Editing a nanobody against an archaeal Roadblock/LAMTOR2 protein

The target is a Roadblock/LAMTOR2 domain-containing protein from Archaea, possibly one domain of it: MTTKAELYLKALSDLEKSTGDVISTAIITHDGLIMASTKSDIMHRETFAAYGAATFKRADETIEELTGDNIDTLLYESKTKRVVTVRAGEYALLIVLTGKNVNIGMVLMNAQNTALKIKEL

The starting nanobody, numbered sequentially along its chain: QVQLQESGGGLVQAGGSLRLSCAASGTLRNIEATGWYRQAPGKERELVAGISSDGSTYYADSVKGRFTISRDNAKNTVYLQMNSLKPEDTAVYYCAVYILRSRGIRVYNNYWGQGTQVTVSS

A model of the two together, with the target as the first chain:
Amino acid sequence: MTTKAELYLKALSDLEKSTGDVISTAIITHDGLIMASTKSDIMHRETFAAYGAATFKRADETIEELTGDNIDTLLYESKTKRVVTVRAGEYALLIVLTGKNVNIGMVLMNAQNTALKIKEL
Amino acid sequence: QVQLQESGGGLVQAGGSLRLSCAASGTLRNIEATGWYRQAPGKERELVAGISSDGSTYYADSVKGRFTISRDNAKNTVYLQMNSLKPEDTAVYYCAVYILRSRGIRVYNNYWGQGTQVTVSS
């Protein structure tokens, strides 16, 4: 019997396999609680989830207030790293940390493909 | 806002070729990427090929070497050349575009076409 947790982990594993330069991935609630994640440092993982959810919520609220629309995807980057957060159905977010050796469009397309899988679970 | 129209699907024998087109109209600035997805009956929609604004391309392992994505910026059209078609390529093919909504914090919306049927007979 395949659990929902195992299906989430498979979706994340497939994303890492299909997308180069992925450092960490997680499926999180809109409140920042981890539903699944690829294996990484526990403290870094929980901080990543909490800040990632808060950042997405703030961006979504800002755009909704200014335009009346909600966002599908948020992307922000430093000199060396990129964070992509994608709405994955009503209750979940997909958050992906990458380096910058992967093209933005490829990250967007592969992350959205994974978010579609998550939405159906 | 953005309308996408797929065309070029049809019935073809195994080993044959088809070229799909995704013509975009409406408010077309800030397209970051265009992707081709497919959905076979009873299966999940999957990304097959994609092209980003800088011209970089992506292909699923199942289609590498057989499919080629390209873009004509003058016509706002993205093409999928599908060669050496197999029965397992049978699906409805959809295009999607990823539009950058805000320059400050990068936020995106994606838009989908209605799909074009590709059927590959043995």

All structures and binding effects here are predictions from computer-generated interfaces, not measurements.

Q: Is the A33→D + R106→V variant predicted to bind more strongly or more weakly than the starting nanobody, our baseline?

A: Far more weakly, with no reliable pose. A33 in CDR1 rests against target G105 and M109, while R106 in CDR3 lies along target L75 and forms a salt bridge with target E77. Burying aspartate beside methionine may be costly, but neither edit is isolated.

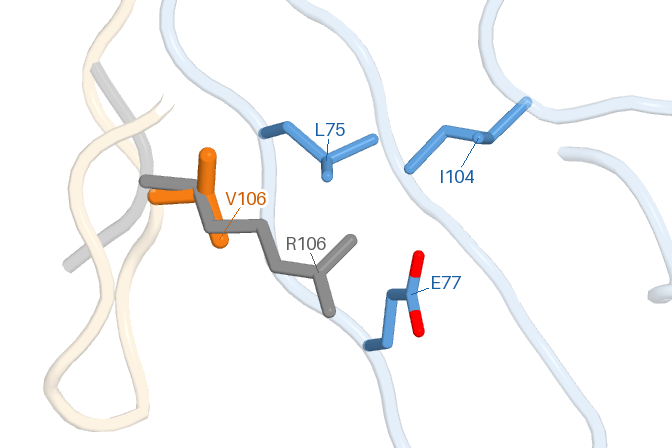
R106→V near target L75, E77 and I104, with the old side chain gray, the new orange and target residues blue. Each close-up shows one of several predicted models, with close polar atoms joined by dashes; the text counts only contacts that most of the models share.

Q: How would you describe the predicted impact of G35→E on binding?

A: Strongly negative. This CDR1 glycine just grazes target M109, and the variant finds no convincing pose. There is probably no room for a charged side chain here.

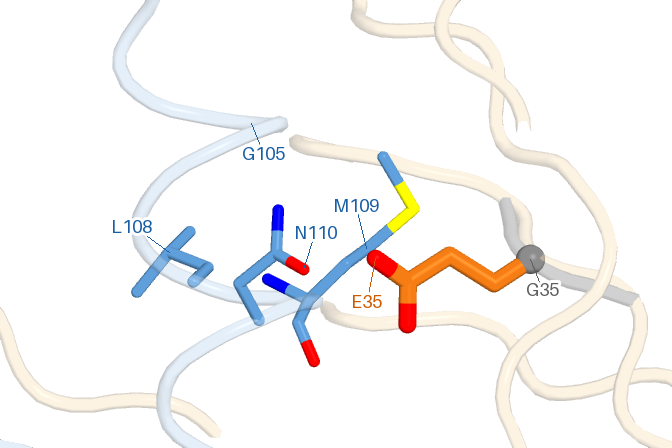
G35→E overlaid near target G105, L108, M109 and N110.

Q: How does predicted binding shift, if at all, with S56→G + R106→I?

A: It hardly shifts, so the baseline stays. Position 56 in CDR2 is peripheral either way. I106 gives up arginine's salt bridge and backbone pairing, only brushing target T73 and L74, which suggests those bonds are dispensable in this combination.

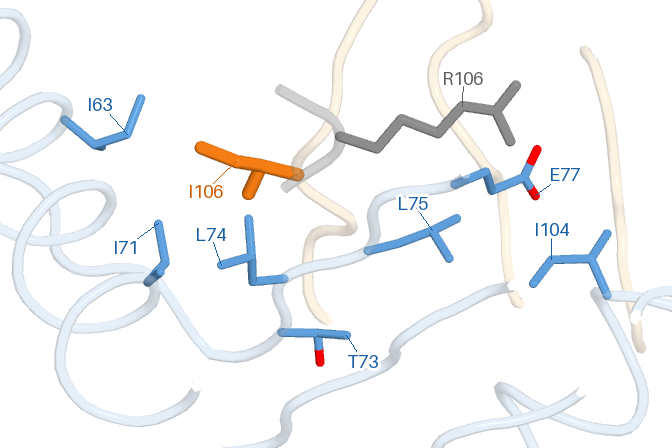
R106→I near target T73, L74, L75 and E77.

Q: Does T34→I make a better or a worse predicted binder?

A: Neither; it stays comparable and is not adopted. Both versions of this CDR1 residue merely skim target M109, so the added hydrophobicity probably goes unused.

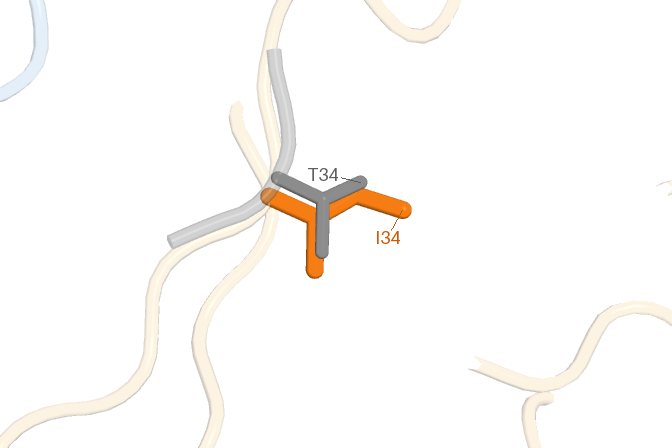
T34→I, with no target residue close enough to draw.

Q: Is predicted binding preserved, improved or reduced following R106→Y?

A: Reduced, and the pose becomes uncertain. Arginine's contacts with target L75 and E77 can no longer be confirmed. Since isoleucine is tolerated alongside S56→G, the bulky ring may matter more than the missing charge.

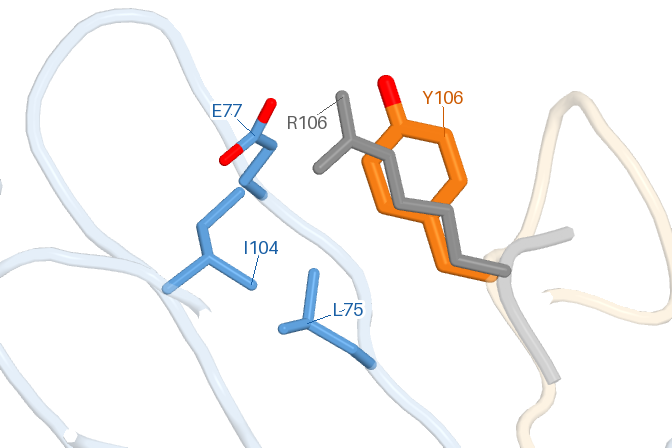
R106→Y near target L75, E77 and I104.

Q: Which better describes the Y98→I variant: a stronger predicted binder than the baseline, or a weaker one?

A: A far stronger one, and it becomes the baseline. Tyrosine at this CDR3 position meets target M109 and Q112, whereas isoleucine nestles against target L108 and M109. A wholly nonpolar side chain probably suits this greasy helix face. Binder I105 also gains contact with target T62.

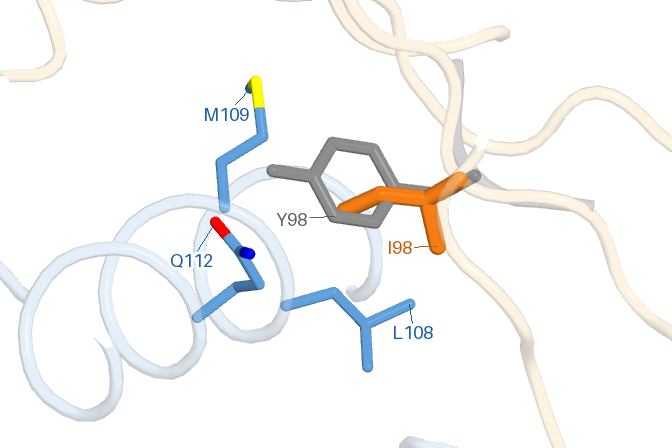
Y98→I near target L108, M109 and Q112.

Q: What impact is I98→F + R101→L expected to have on binding?

A: A positive one, and both edits carry forward. F98 keeps target L108 and M109 and reaches target Q112, offering tyrosine's ring without its hydroxyl. L101 in CDR3 surrenders arginine's salt bridge to target D69 and hydrogen bond to target T67, with no steady replacement. The ring is a plausible source of the gain, though it is not tested alone.

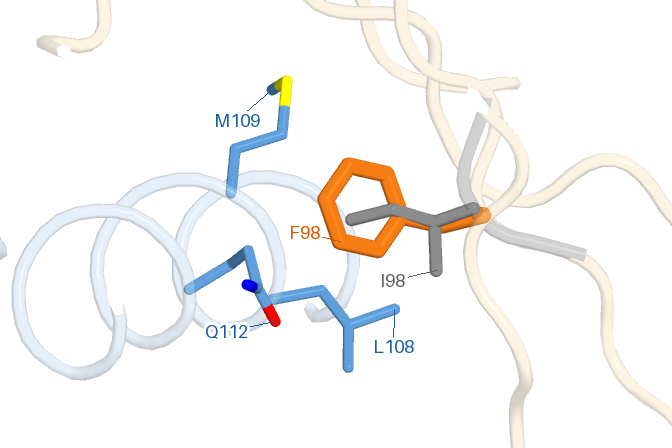
I98→F near target L108, M109 and Q112.

Q: Which way, if any, does modelled binding move with E32→Y + S52→R + Y58→F?

A: Sharply downward, leaving no dependable pose. In the baseline, E32 in CDR1 leans on target I104 and L108. In CDR2, S52 hydrogen-bonds to target N103 and Y58 touches target M106 and N110. Larger residues at 32 and 52 may crowd this helix, but the blame cannot be divided.

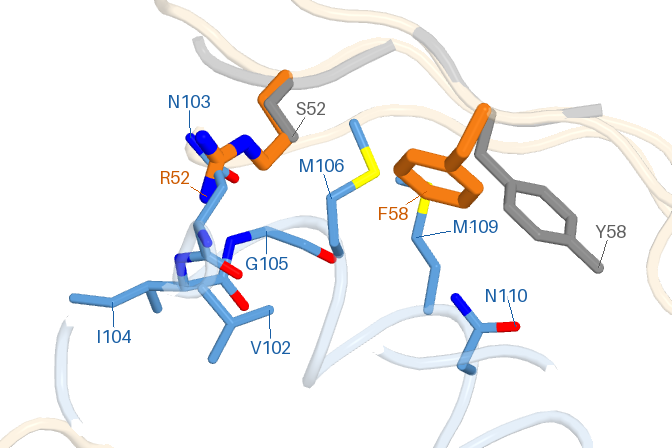
Y58→F + S52→R overlaid near target N103, G105, M106 and N110.

Q: Could you assess whether S52→Y gives a better or a worse predicted binder?

A: A much worse one. Tyrosine trades the hydrogen bond to target N103 for contact with target N103, G105, M106 and M109. Meanwhile, framework residues Y37 and R45 lose target L116, so the ring may be levering the nanobody out of position.

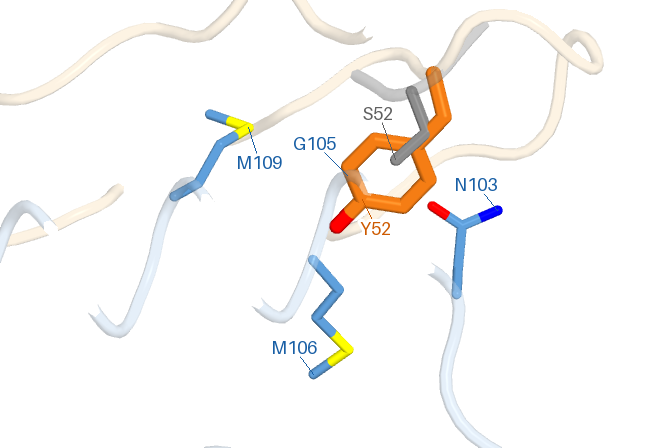
S52→Y near target N103, G105, M106 and M109.

Q: After Y58→T + R106→I + V107→S, is modelled binding preserved, improved or reduced?

A: Greatly reduced. T58 retains only target M106, and I106 touches target L75 without the salt bridge or backbone pairing. V107 in CDR3 fills a hydrophobic patch of target I63, I71 and L74, where serine makes no lasting contact. That loss is a likely contributor.

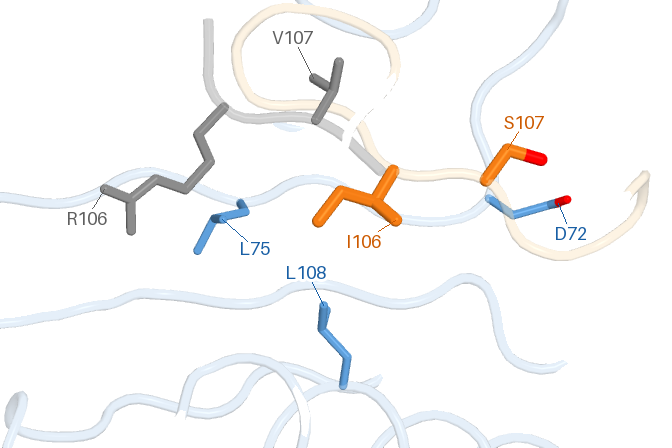
R106→I + V107→S near target D72, L75 and L108, with the old binder overlaid on the new pose.

Q: Is S56→V + Y108→F + N109→K expected to be a stronger binder or a weaker one?

A: A stronger one, and all three edits join the baseline. V56 remains peripheral. F108 in CDR3 keeps tyrosine's backbone bonds to target D72 and T73 and its fit against target T73, L75 and L108. K109 still bonds to the backbone of target N70 but lets go of target D72. Shedding a hydroxyl or adding positive charge near an acidic stretch could help, but the contacts show no clear gain.

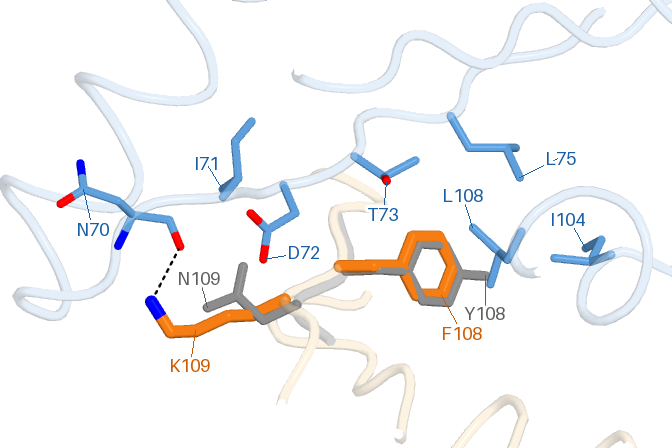
Y108→F + N109→K near target N70, D72, T73, L75 and L108.

Q: How would you describe the computed effect of V56→G + F98→K on binding?

A: Very negative. G56 loses only faint contacts. K98 hydrogen-bonds to target T73 and Q112 and still touches target L108, but abandons target M109. Glycine at 56 was tolerated earlier, so the likelier cause is a charge in a hydrophobic site.

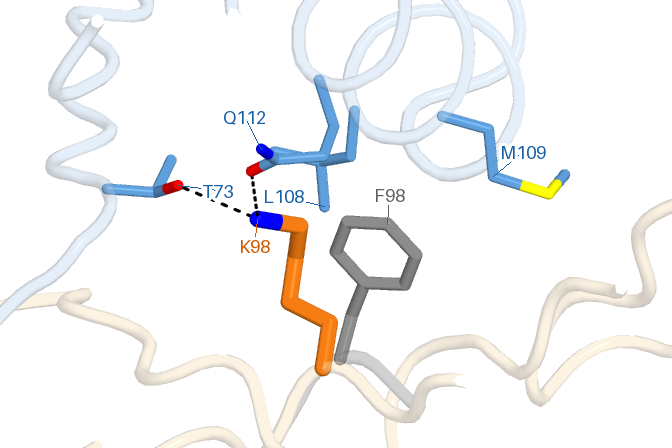
F98→K near target T73, L108, M109 and Q112.

Q: Does predicted binding shift with Y58→S + L101→T + V107→W?

A: It shifts steeply downward. S58 scarcely reaches target M106, and T101 loses leucine's already marginal contacts. W107 touches target I63 and I71 but misses target L74, while binder N110 parts from target D72. Tryptophan may be oversized, though losing the ring at 58 could also matter.

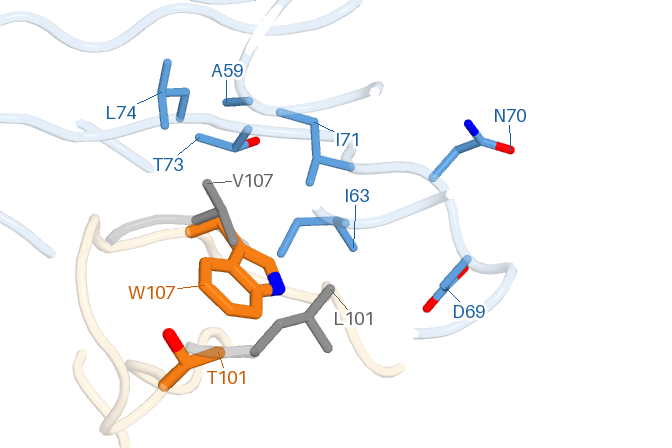
V107→W + L101→T near target I63, D69, I71 and L74.

Q: Would I51→L + L101→I + F108→S make a better or a worse binder in the model?

A: A far worse one. Position 51 in CDR2 still only grazes target M109, and I101 holds nothing steadily. S108 keeps the backbone pairing and adds a hydrogen bond to target T73, but loses the ring's contacts with target L75 and L108. That bond probably cannot replace the buried hydrophobic surface.

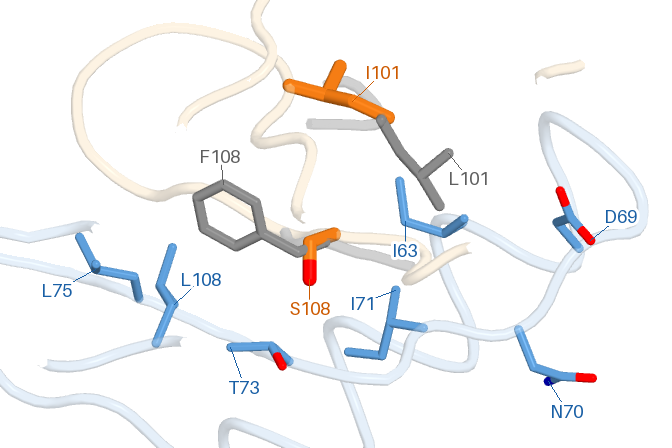
F108→S + L101→I near target I71, T73, L75 and L108.

Q: Is expected binding preserved, improved or reduced following S52→Y + Y58→F?

A: Reduced. Y52 presses on target I104 and G105, and F58 spreads from target M106 to target N103, G105 and M109. However, binder E32 and A33 lose contacts with the same helix. Bulk at 52 again seems to displace other parts of the nanobody.

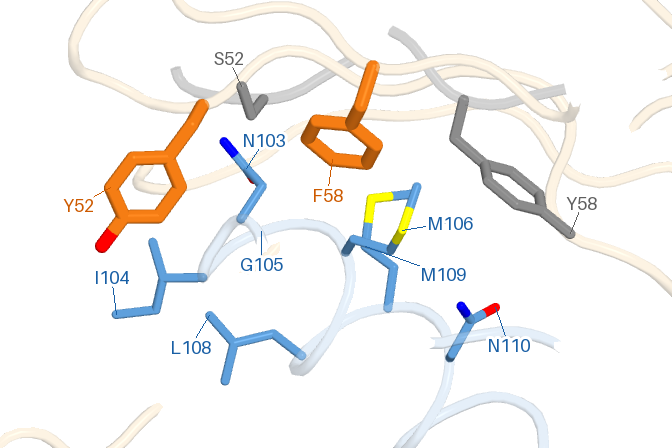
Y58→F + S52→Y near target N103, I104, G105, M106 and M109.

Q: Is the G50→S variant a stronger or a weaker predicted binder than the baseline?

A: A far weaker one. Serine at this CDR2 position meets target M109 more fully than glycine does, but binder A33 loses target G105 and M109. The glycine probably leaves space that the methionine needs.

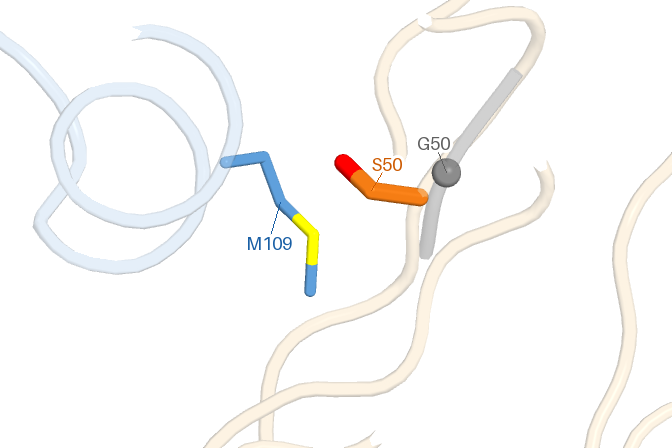
G50→S near target M109.

Q: What is the predicted impact of A33→H on binding?

A: Negative. Histidine keeps target G105 but loses target M109, and neighboring binder E32 loses target I104 and L108. Alanine's small size likely lets CDR1 sit close to the helix.

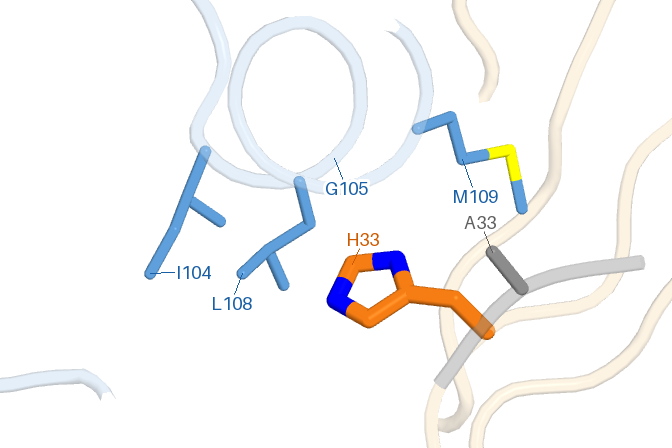
A33→H near target I104, G105, L108 and M109.

Q: How does computed binding shift, if at all, with S52→D + I105→M + N110→S?

A: It barely moves, so the baseline stays. D52 restores a hydrogen bond to target N103. In CDR3, M105 extends isoleucine's contact with target T62 to target A59 and I63, and S110 stays bonded to target D72. Lost CDR1 and framework contacts may offset these gains.

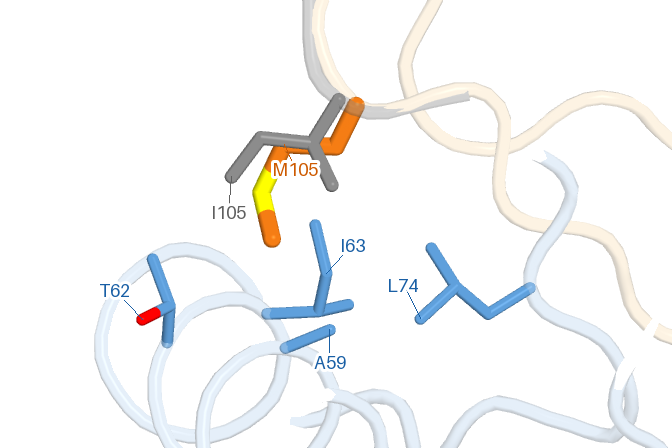
I105→M near target A59, T62, I63 and L74.

The best design carries S56→V + Y98→F + R101→L + Y108→F + N109→K and is predicted to bind far better than the starting nanobody: QVQLQESGGGLVQAGGSLRLSCAASGTLRNIEATGWYRQAPGKERELVAGISSDGVTYYADSVKGRFTISRDNAKNTVYLQMNSLKPEDTAVYYCAVFILLSRGIRVFKNYWGQGTQVTVSS

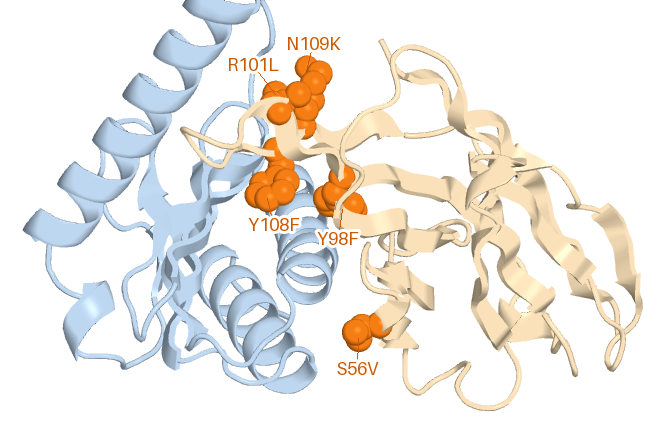
The final complex, with the target pale blue, the binder pale orange and the changed side chains as orange spheres.

The predictions favor a binder that covers the target helix around L108 and M109 while pairing its CDR3 backbone with the target strand at D72, T73 and L75. Binder position 98 wants a nonpolar side chain, either isoleucine or phenylalanine. The evidence, from combined edits, also favors an aromatic ring at binder 108 and a compact hydrophobic residue at binder 107, facing target I63, I71 and L74. Framework Y37, L47 and W112 hold the helix farther along.

Around target G105 and M109, the predictions favor leaving room: keep binder A33, G35 and G50, and a short side chain at 52. They disfavor charge at binder 98, serine at 107 or 108, and tyrosine at 52 or 106. Extra contacts at an edited residue can come at the expense of the fit elsewhere.